# Substitutions in a minibinder against methionine–tRNA ligase

The target is methionine–tRNA ligase.

Target sequence: MTFEEILPGLKDKKKYVRTGWGGAENYVQLFDTIEQNGVALEVTPYFLINVSGEGEGFSMWSPTACDVLATDWVEVHD

Starting binder, the first baseline: SLEAEREAAKEELQAILREYRGGHLHEFFIDPNADGDDYRLHIAKPANVPDEVRDRIRDLLRIVFKKQ

Predicted starting complex, target first:
């Protein structure tokens, strides 16, 4: 799928990954809250990328031009 | 009460952020993998946010996320 095609699903907080990422990248997801200590604060939407391995976890993510122009996006299902 | 203090802090925070539209909260990064009270707050630095306003935002976020 193209980035344009996945964007509605991203806005619905669905998970997506590029098949061309041959690394530890599991998915990108949109968030509109920051949660800590059982408290949620509503914020301007942002993306996180989930990564496997010893650096496992979430990091801030922004699409590069390559990501925006990519056609190898696929949905990740739980 | 902690709930009342937390709600008051959220209301003030939203009022400040409406005034400073160039200051996006997504740059107030709280590490989603942080454990406990370990906050990494990165406040957006639009040119029009005075230091005292940024410090107030930081104090309000500490109240919002305060442990029980």
């Amino acid at each position: 799928m193209t980035f344009e095609e996945i964007l509605p699903g991203l806005k619905d907080k669905k998970k997506y990954v590029r098949t061309g990422w041959g690394g530890a990248e599991n998915y990108v997801q949109l968030f509109d809250t920051i949660e800590q200590n059982g408290v949620a604060l509503e914020v301007t939407p942002y993306f996180l990328i989930n990564v496997s391995g010893e650096g496992e976890g979430f990091s801030m993510w922004s699409p590069t031009a390559c990501d925006v122009l990519a056609t190898d996006w696929v949905e990740v299902h739980d | 009460s902690l709930e009342a203090e937390r709600e008051a802090a959220k209301e003030e925070l939203q009022a400040i952020l409406r005034e400073y539209r160039g200051g996006h909260l997504h740059e107030f990064f709280i590490d989603p993998n942080a454990d406990g009270d370990d906050y990494r707050l990165h406040i957006a630095k639009p040119a029009n946010v005075p230091d005292e306003v940024r410090d107030r935002i930081r104090d309000l976020l500490r109240i919002v996320f305060k442990k029980q």

Every structure and binding outcome here comes from calculation rather than experiment.

## Mutant 1

What does D31I do in the binder's first strand?

Result: It is predicted to improve binding greatly and becomes the baseline. Asp31 only grazes target Gln36, whereas Ile31 packs against target Leu48, Phe58 and Met60, a hydrophobic patch that probably suits it better than a charge. The binder shifts: its Lys10 meets target Leu41, while its Arg21 and Ile30 backbone hydrogen-bond to target Thr44 and Tyr46, respectively.

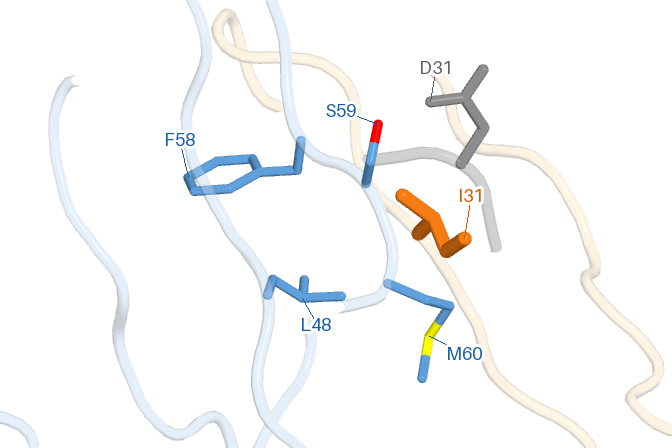
D31I, with the old side chain gray, the new one orange, and target Leu48, Phe58, Ser59 and Met60 blue. In every panel, a dashed line is a polar contact in that particular model; only those that persist from model to model count as bonds in the text.

## Mutant 2

How does F29Y, in the same strand, fare?

Result: It scores about level with the baseline and is not kept. Either ring rests on target Tyr46 and Met60, suggesting that the hydroxyl adds little.

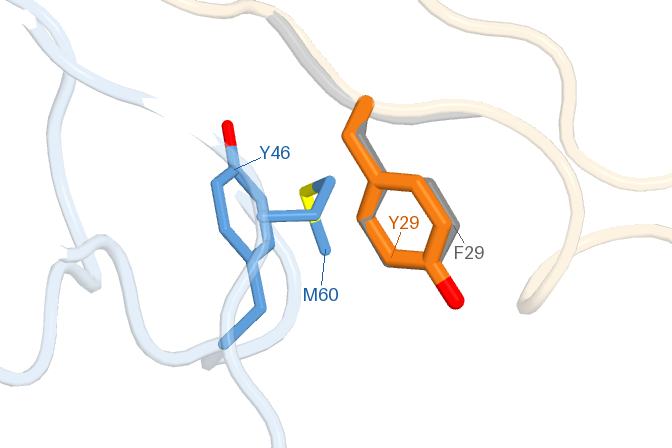
F29Y beside target Tyr46 and Met60.

## Mutant 3

What follows from I31Y/A34Y/D38G, in the first strand and following loop?

Result: The calculation strongly disfavors it. Tyr31 retains target Leu48 and Met60 but loses Phe58, which binder Tyr34 now contacts along with target Gly57. Gly38 lacks Asp38's backbone hydrogen bond to target Gln36. A bulkier strand or looser loop could be responsible.

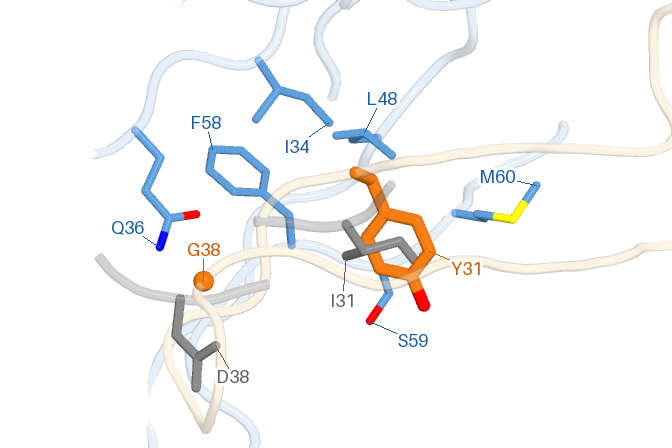
I31Y and D38G with target Ile34, Gln36, Leu48, Phe58 and Met60.

## Mutant 4

What happens with L25G, in the loop before the first strand?

Result: The substitution is predicted to be tolerated, with no clear gain, so the baseline stays. Neither residue contacts the target consistently, which may explain why the side chain is dispensable.

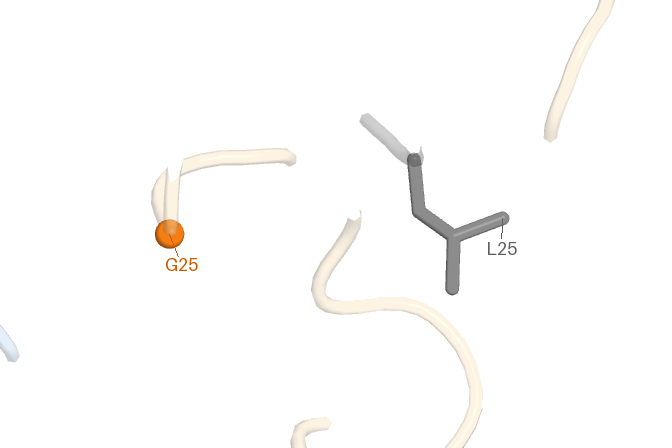
L25G, with the old binder overlaid on the new pose and no target residue near enough to draw.

## Mutant 5

How does D37Y, in the loop between the strands, compare?

Result: It scores far below the baseline. Asp37 brushes target Gln36 and Asn37, while Tyr37 merely skims target Glu35. The binder moves, and its Phe29 leaves target Tyr46 and Met60. Aspartate, common in turns, may help shape this loop.

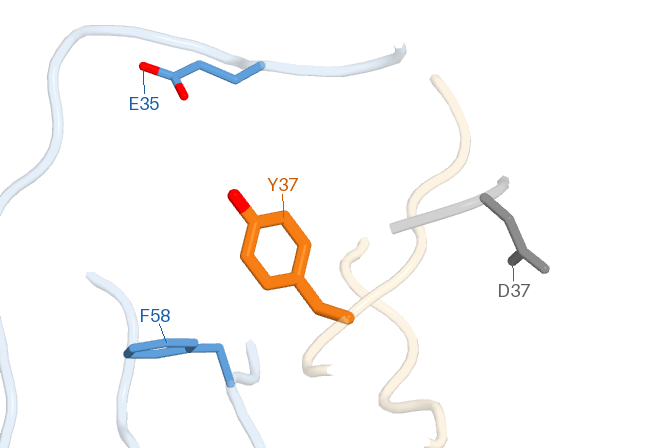
D37Y near target Glu35 and Phe58, with the old binder overlaid on the new pose.

## Mutant 6

What does K10Q/F29L/I31L do across the first helix and first strand?

Result: It is predicted to impair binding severely. In the baseline, Lys10 contacts target Ala40 and Leu41, while binder Phe29 and Ile31 cover the patch around target Met60. Leucine keeps their hydrophobicity but changes their shape. The mutant cannot be placed reliably, leaving the cause uncertain.

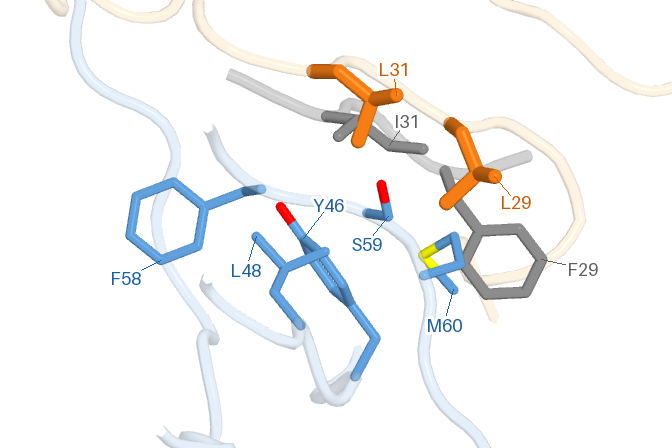
I31L and F29L with target Tyr46, Leu48, Phe58 and Met60.

## Mutant 7

What about F29L/D37E/L61G, spanning the first strand, following loop and second helix?

Result: The combination is predicted to be highly damaging. The pose shifts, and no new residue holds a steady contact, so Phe29's packing against target Tyr46 and Met60 is gone. Losing the ring may matter, but glycine could also destabilize the helix.

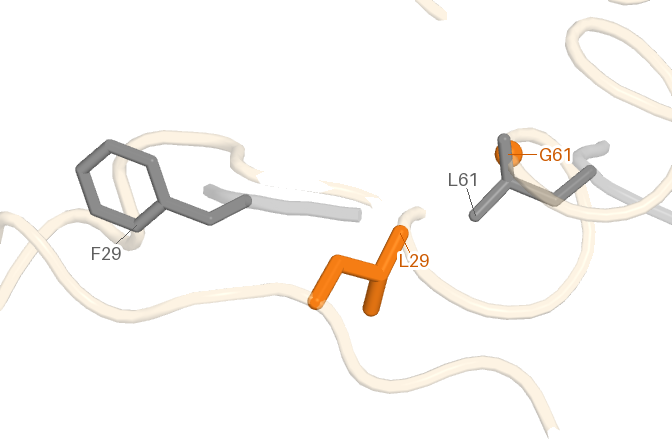
F29L and L61G, with the old binder superposed on the new pose and no target residue within drawing range.

## Mutant 8

How does K10L/G36D/R40G fare, in the first helix, interstrand loop and second strand?

Result: It falls far below the baseline, with no dependable pose. The substitutions replace Lys10 and Arg40, which hydrogen-bond to the target backbone at Ala40 and Phe58, respectively. Leucine and glycine offer no side-chain donors, though replacing Gly36 might also strain the loop.

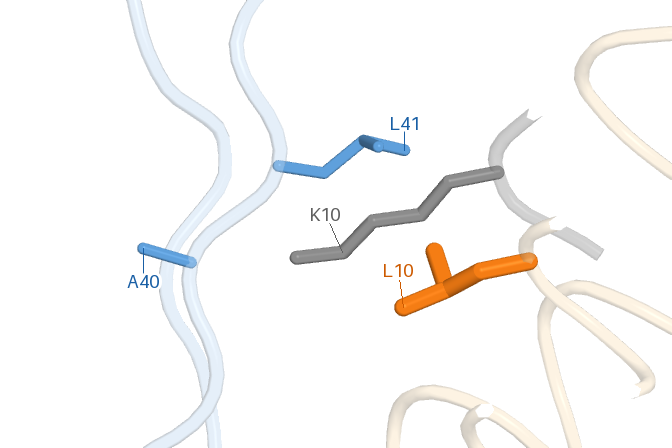
K10L beside target Ala40 and Leu41.

## Mutant 9

What is the effect of I30W in the first strand?

Result: The calculation disfavors it heavily. Ile30 packs against target Ile34 and makes a backbone hydrogen bond to target Tyr46; Trp30 keeps neither. The binder shifts, and its Phe29 also loses target Tyr46. The indole is probably too large for this site.

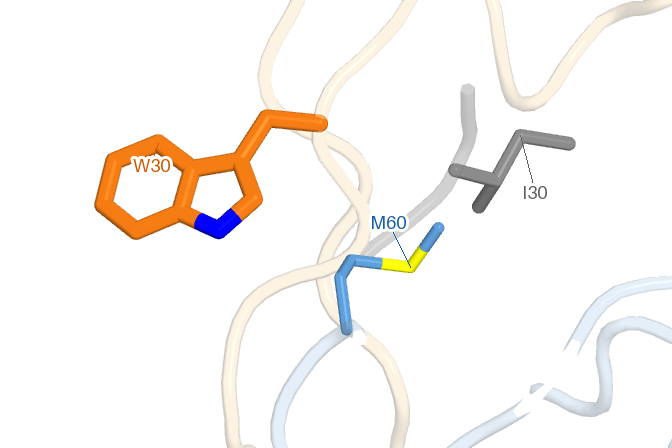
I30W near target Met60, with the old binder overlaid on the new pose.

## Mutant 10

What comes of R6W/I30F/I31S, in the first helix and first strand?

Result: Predicted binding is greatly impaired, and no reliable pose emerges. Baseline Arg6 lies against target Val39, and both isoleucines meet hydrophobic target residues. Larger rings might crowd the interface while serine underfills it, but their effects cannot be separated.

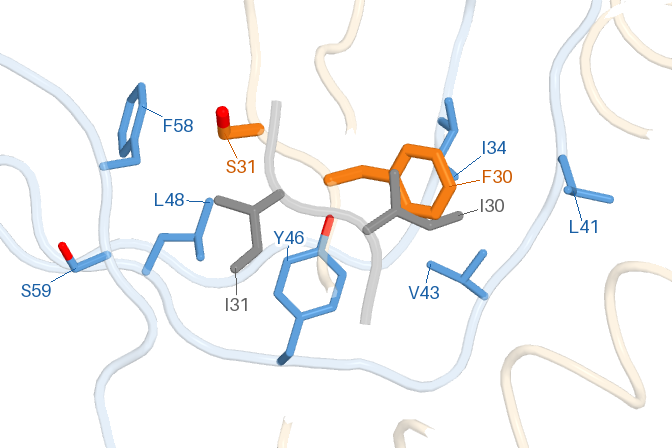
I30F and I31S with target Ile34, Tyr46, Leu48 and Phe58.

## Mutant 11

How does D38I/R40P/V64I compare, changing the interstrand loop, second strand and second helix?

Result: It scores far below the baseline, and its placement is uncertain. Baseline Asp38 and Arg40 hydrogen-bond to target Gln36 and Phe58, respectively, while Val64 grazes target Val39. Proline lacks an amide hydrogen and may disrupt the strand, although it is not tested alone.

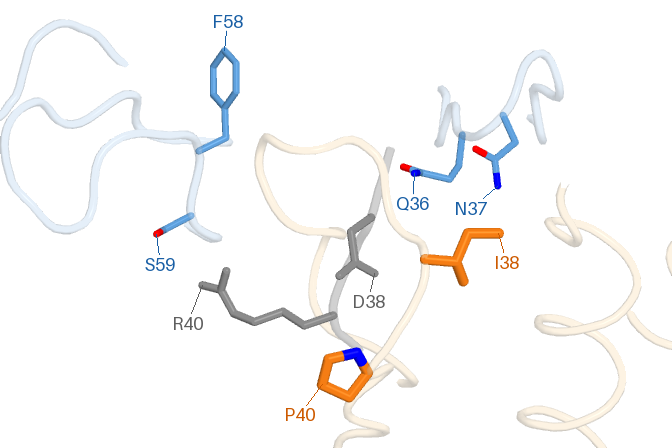
D38I and R40P with target Gln36, Asn37, Phe58 and Ser59.

## Mutant 12

What does I31D/A34G/N48L do in the first strand and two loops?

Result: It is strongly disfavored by the calculation, which finds no trustworthy pose. Binder Ala34 and Asn48 have little or no target contact to lose. Returning position 31 to aspartate plausibly sacrifices the hydrophobic packing gained in mutant 1.

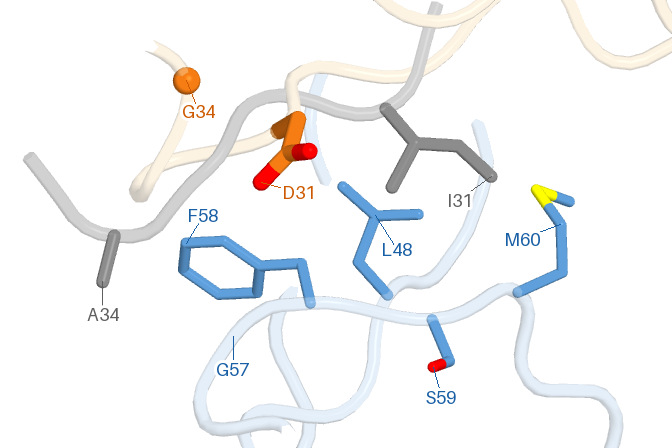
I31D and A34G laid onto the earlier pose, with target Leu48, Gly57, Phe58 and Met60.

## Mutant 13

What happens with Y39L in the second strand?

Result: It is predicted to impair binding. Leu39 retains Tyr39's packing against target Gln36 and adds target Ile34. However, the backbone hydrogen bond to Gln36 passes from binder Asp38 to Asp37, hinting at a less suitable loop arrangement.

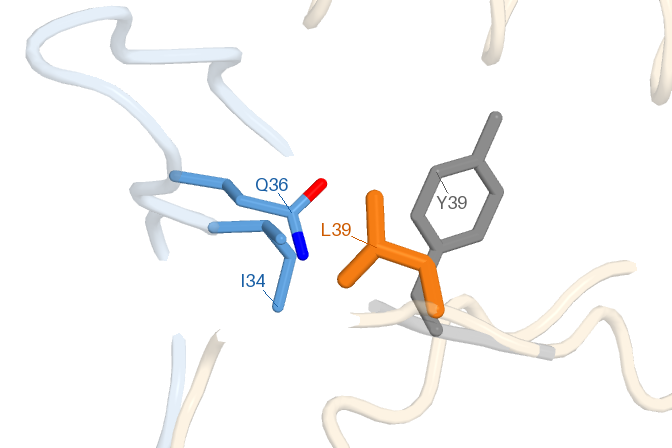
Y39L beside target Ile34 and Gln36.

## Mutant 14

What about E19K/L25G/V64I, in the first helix, following loop and second helix?

Result: It scores above the baseline and replaces it. Positions 19 and 25 have no stable target contact before or after, while the larger Ile64 brushes target Leu41 as well as Val39. Binder His26 gains target Thr44, and binder Pro32 trades target Ile34 for Phe58. Both gains also appear with the neutral L25G alone, so the contacts do not clearly explain the advantage.

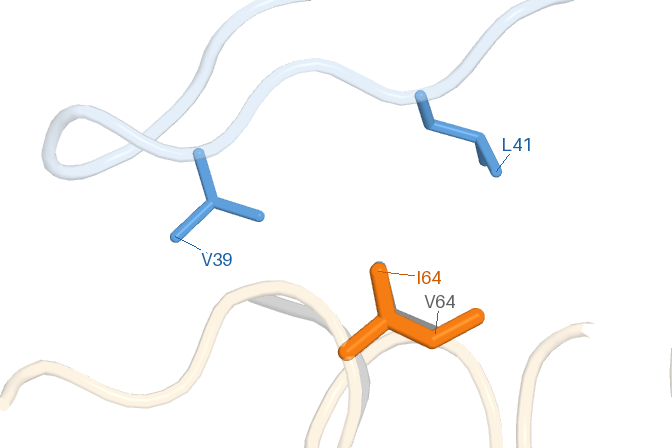
V64I beside target Val39 and Leu41.

## Mutant 15

How does D38I/R40P/H42I fare, in the interstrand loop and second strand?

Result: It is predicted to be very damaging. Ile38 packs against target Ile34 and Gln36 but loses Asp38's backbone hydrogen bond. Arg40's bond to target Phe58 and His42's packing against target Met60 also disappear. The added packing apparently cannot compensate.

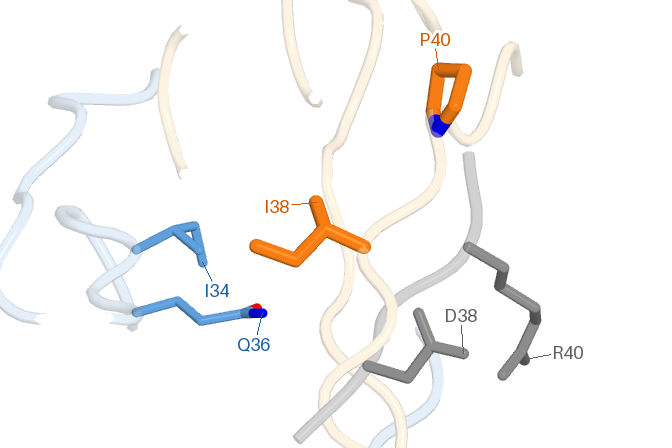
D38I and R40P with target Ile34 and Gln36, the old binder overlaid on the new pose.

## Mutant 16

What does D38L do by itself in that loop?

Result: It scores far below the baseline. Leu38 only grazes target Gln36, and the hydrogen bond is lost. Because that bond uses the binder's backbone, aspartate probably acts indirectly by holding the loop in position.

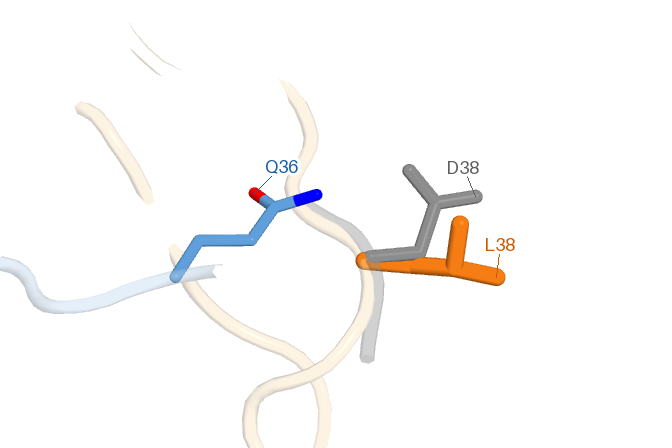
D38L beside target Gln36.

## Mutant 17

What is the effect of P32I in the first strand?

Result: It is predicted to impair binding sharply. Pro32 nestles against target Leu48 and Phe58, whereas the mutant has no credible pose. Isoleucine is also nonpolar, so proline's compact ring or backbone restraint may be what matters.

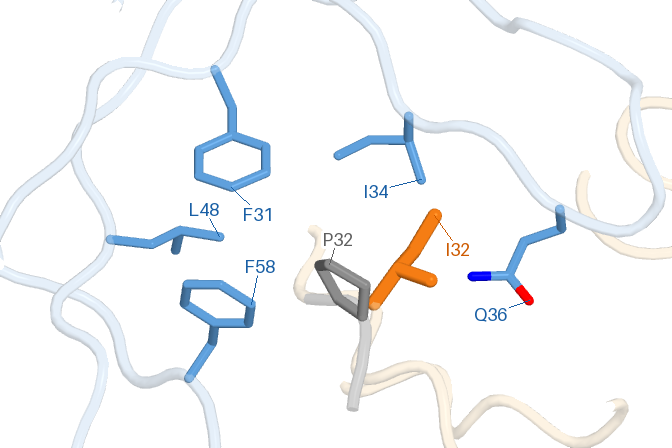
P32I laid onto the earlier pose, with target Phe31, Ile34, Leu48 and Phe58.

## Mutant 18

What follows from I31Q/A34S/K67Y, in the first strand, following loop and tail?

Result: The calculation strongly disfavors it and cannot settle on a pose. Polar glutamine probably suits target Leu48, Phe58 and Met60 less well than Ile31 does. The other substitutions may contribute, since Lys67 packs against target Asn37 and Ala34 skims target Gly57 and Phe58.

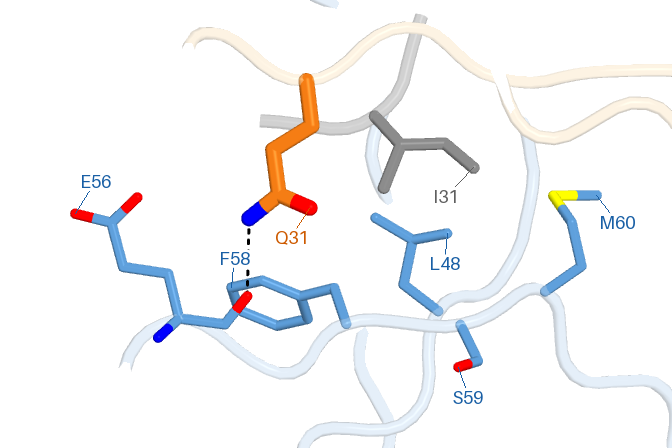
I31Q with target Leu48, Phe58 and Met60.

## Mutant 19

How does F29I/D38E/F65V compare, spanning the first strand, following loop and second helix?

Result: It scores far below the baseline. Ile29 keeps target Tyr46 and Met60, but Glu38 loses the bond to target Gln36. Phe65 spans target Ile34, Gln36, Val39 and Leu41 and hydrogen-bonds through its backbone to Asn37; the smaller Val65 only brushes Gln36 and Asn37. Either loss could matter.

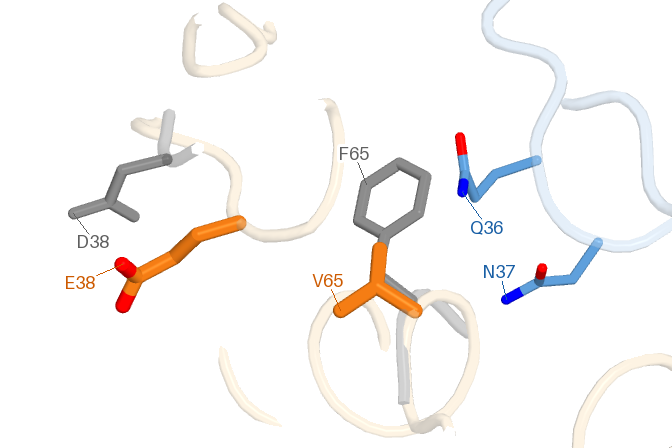
F65V and D38E near target Gln36 and Asn37, with the old binder overlaid on the new pose.

## What does this target want from a binder?

The best design is mutant 14, which carries E19K/L25G/D31I/V64I. It has a confidently modelled interface and is predicted to bind far better than the start.

Final sequence: SLEAEREAAKEELQAILRKYRGGHGHEFFIIPNADGDDYRLHIAKPANVPDEVRDRIRDLLRIIFKKQ

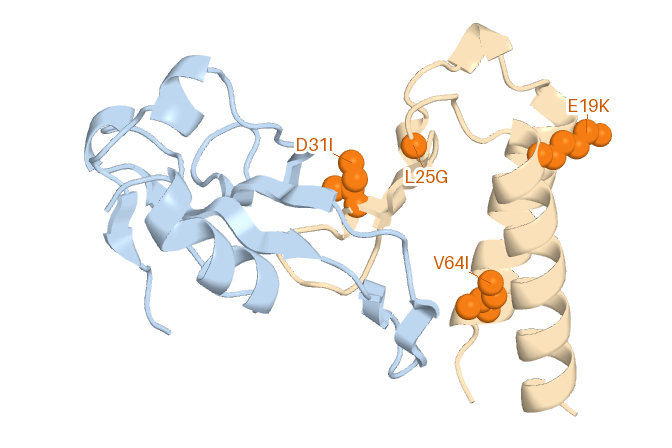
The final complex, with the target pale blue, the binder pale orange and side chains that differ from the start as orange spheres.

The predictions favor a closely fitting hydrophobic first strand. Binder Ile31, the clearest gain, covers target Leu48, Phe58 and Met60, with Pro32 alongside. Binder Ile30 meets target Ile34 and bonds through its backbone to Tyr46. Position 29 accepts phenylalanine or tyrosine against target Tyr46 and Met60.

Around that strand, the calculations favor keeping binder Asp37, Asp38 and Tyr39 near target Gln36. The best design also retains Phe65's broad ring against target Ile34, Val39 and Leu41, Arg40 as a hydrogen-bond donor to target Phe58, and His42 against target Met60. The long chains of binder Arg6 and Lys10 rest on target Val39 and Leu41. Support for these five binder residues comes only from combined substitutions.

The predictions argue against tryptophan at binder position 30, aspartate and probably other polar residues at 31, isoleucine at 32, and bulky hydrophobic replacements for the loop aspartates at 37 and 38.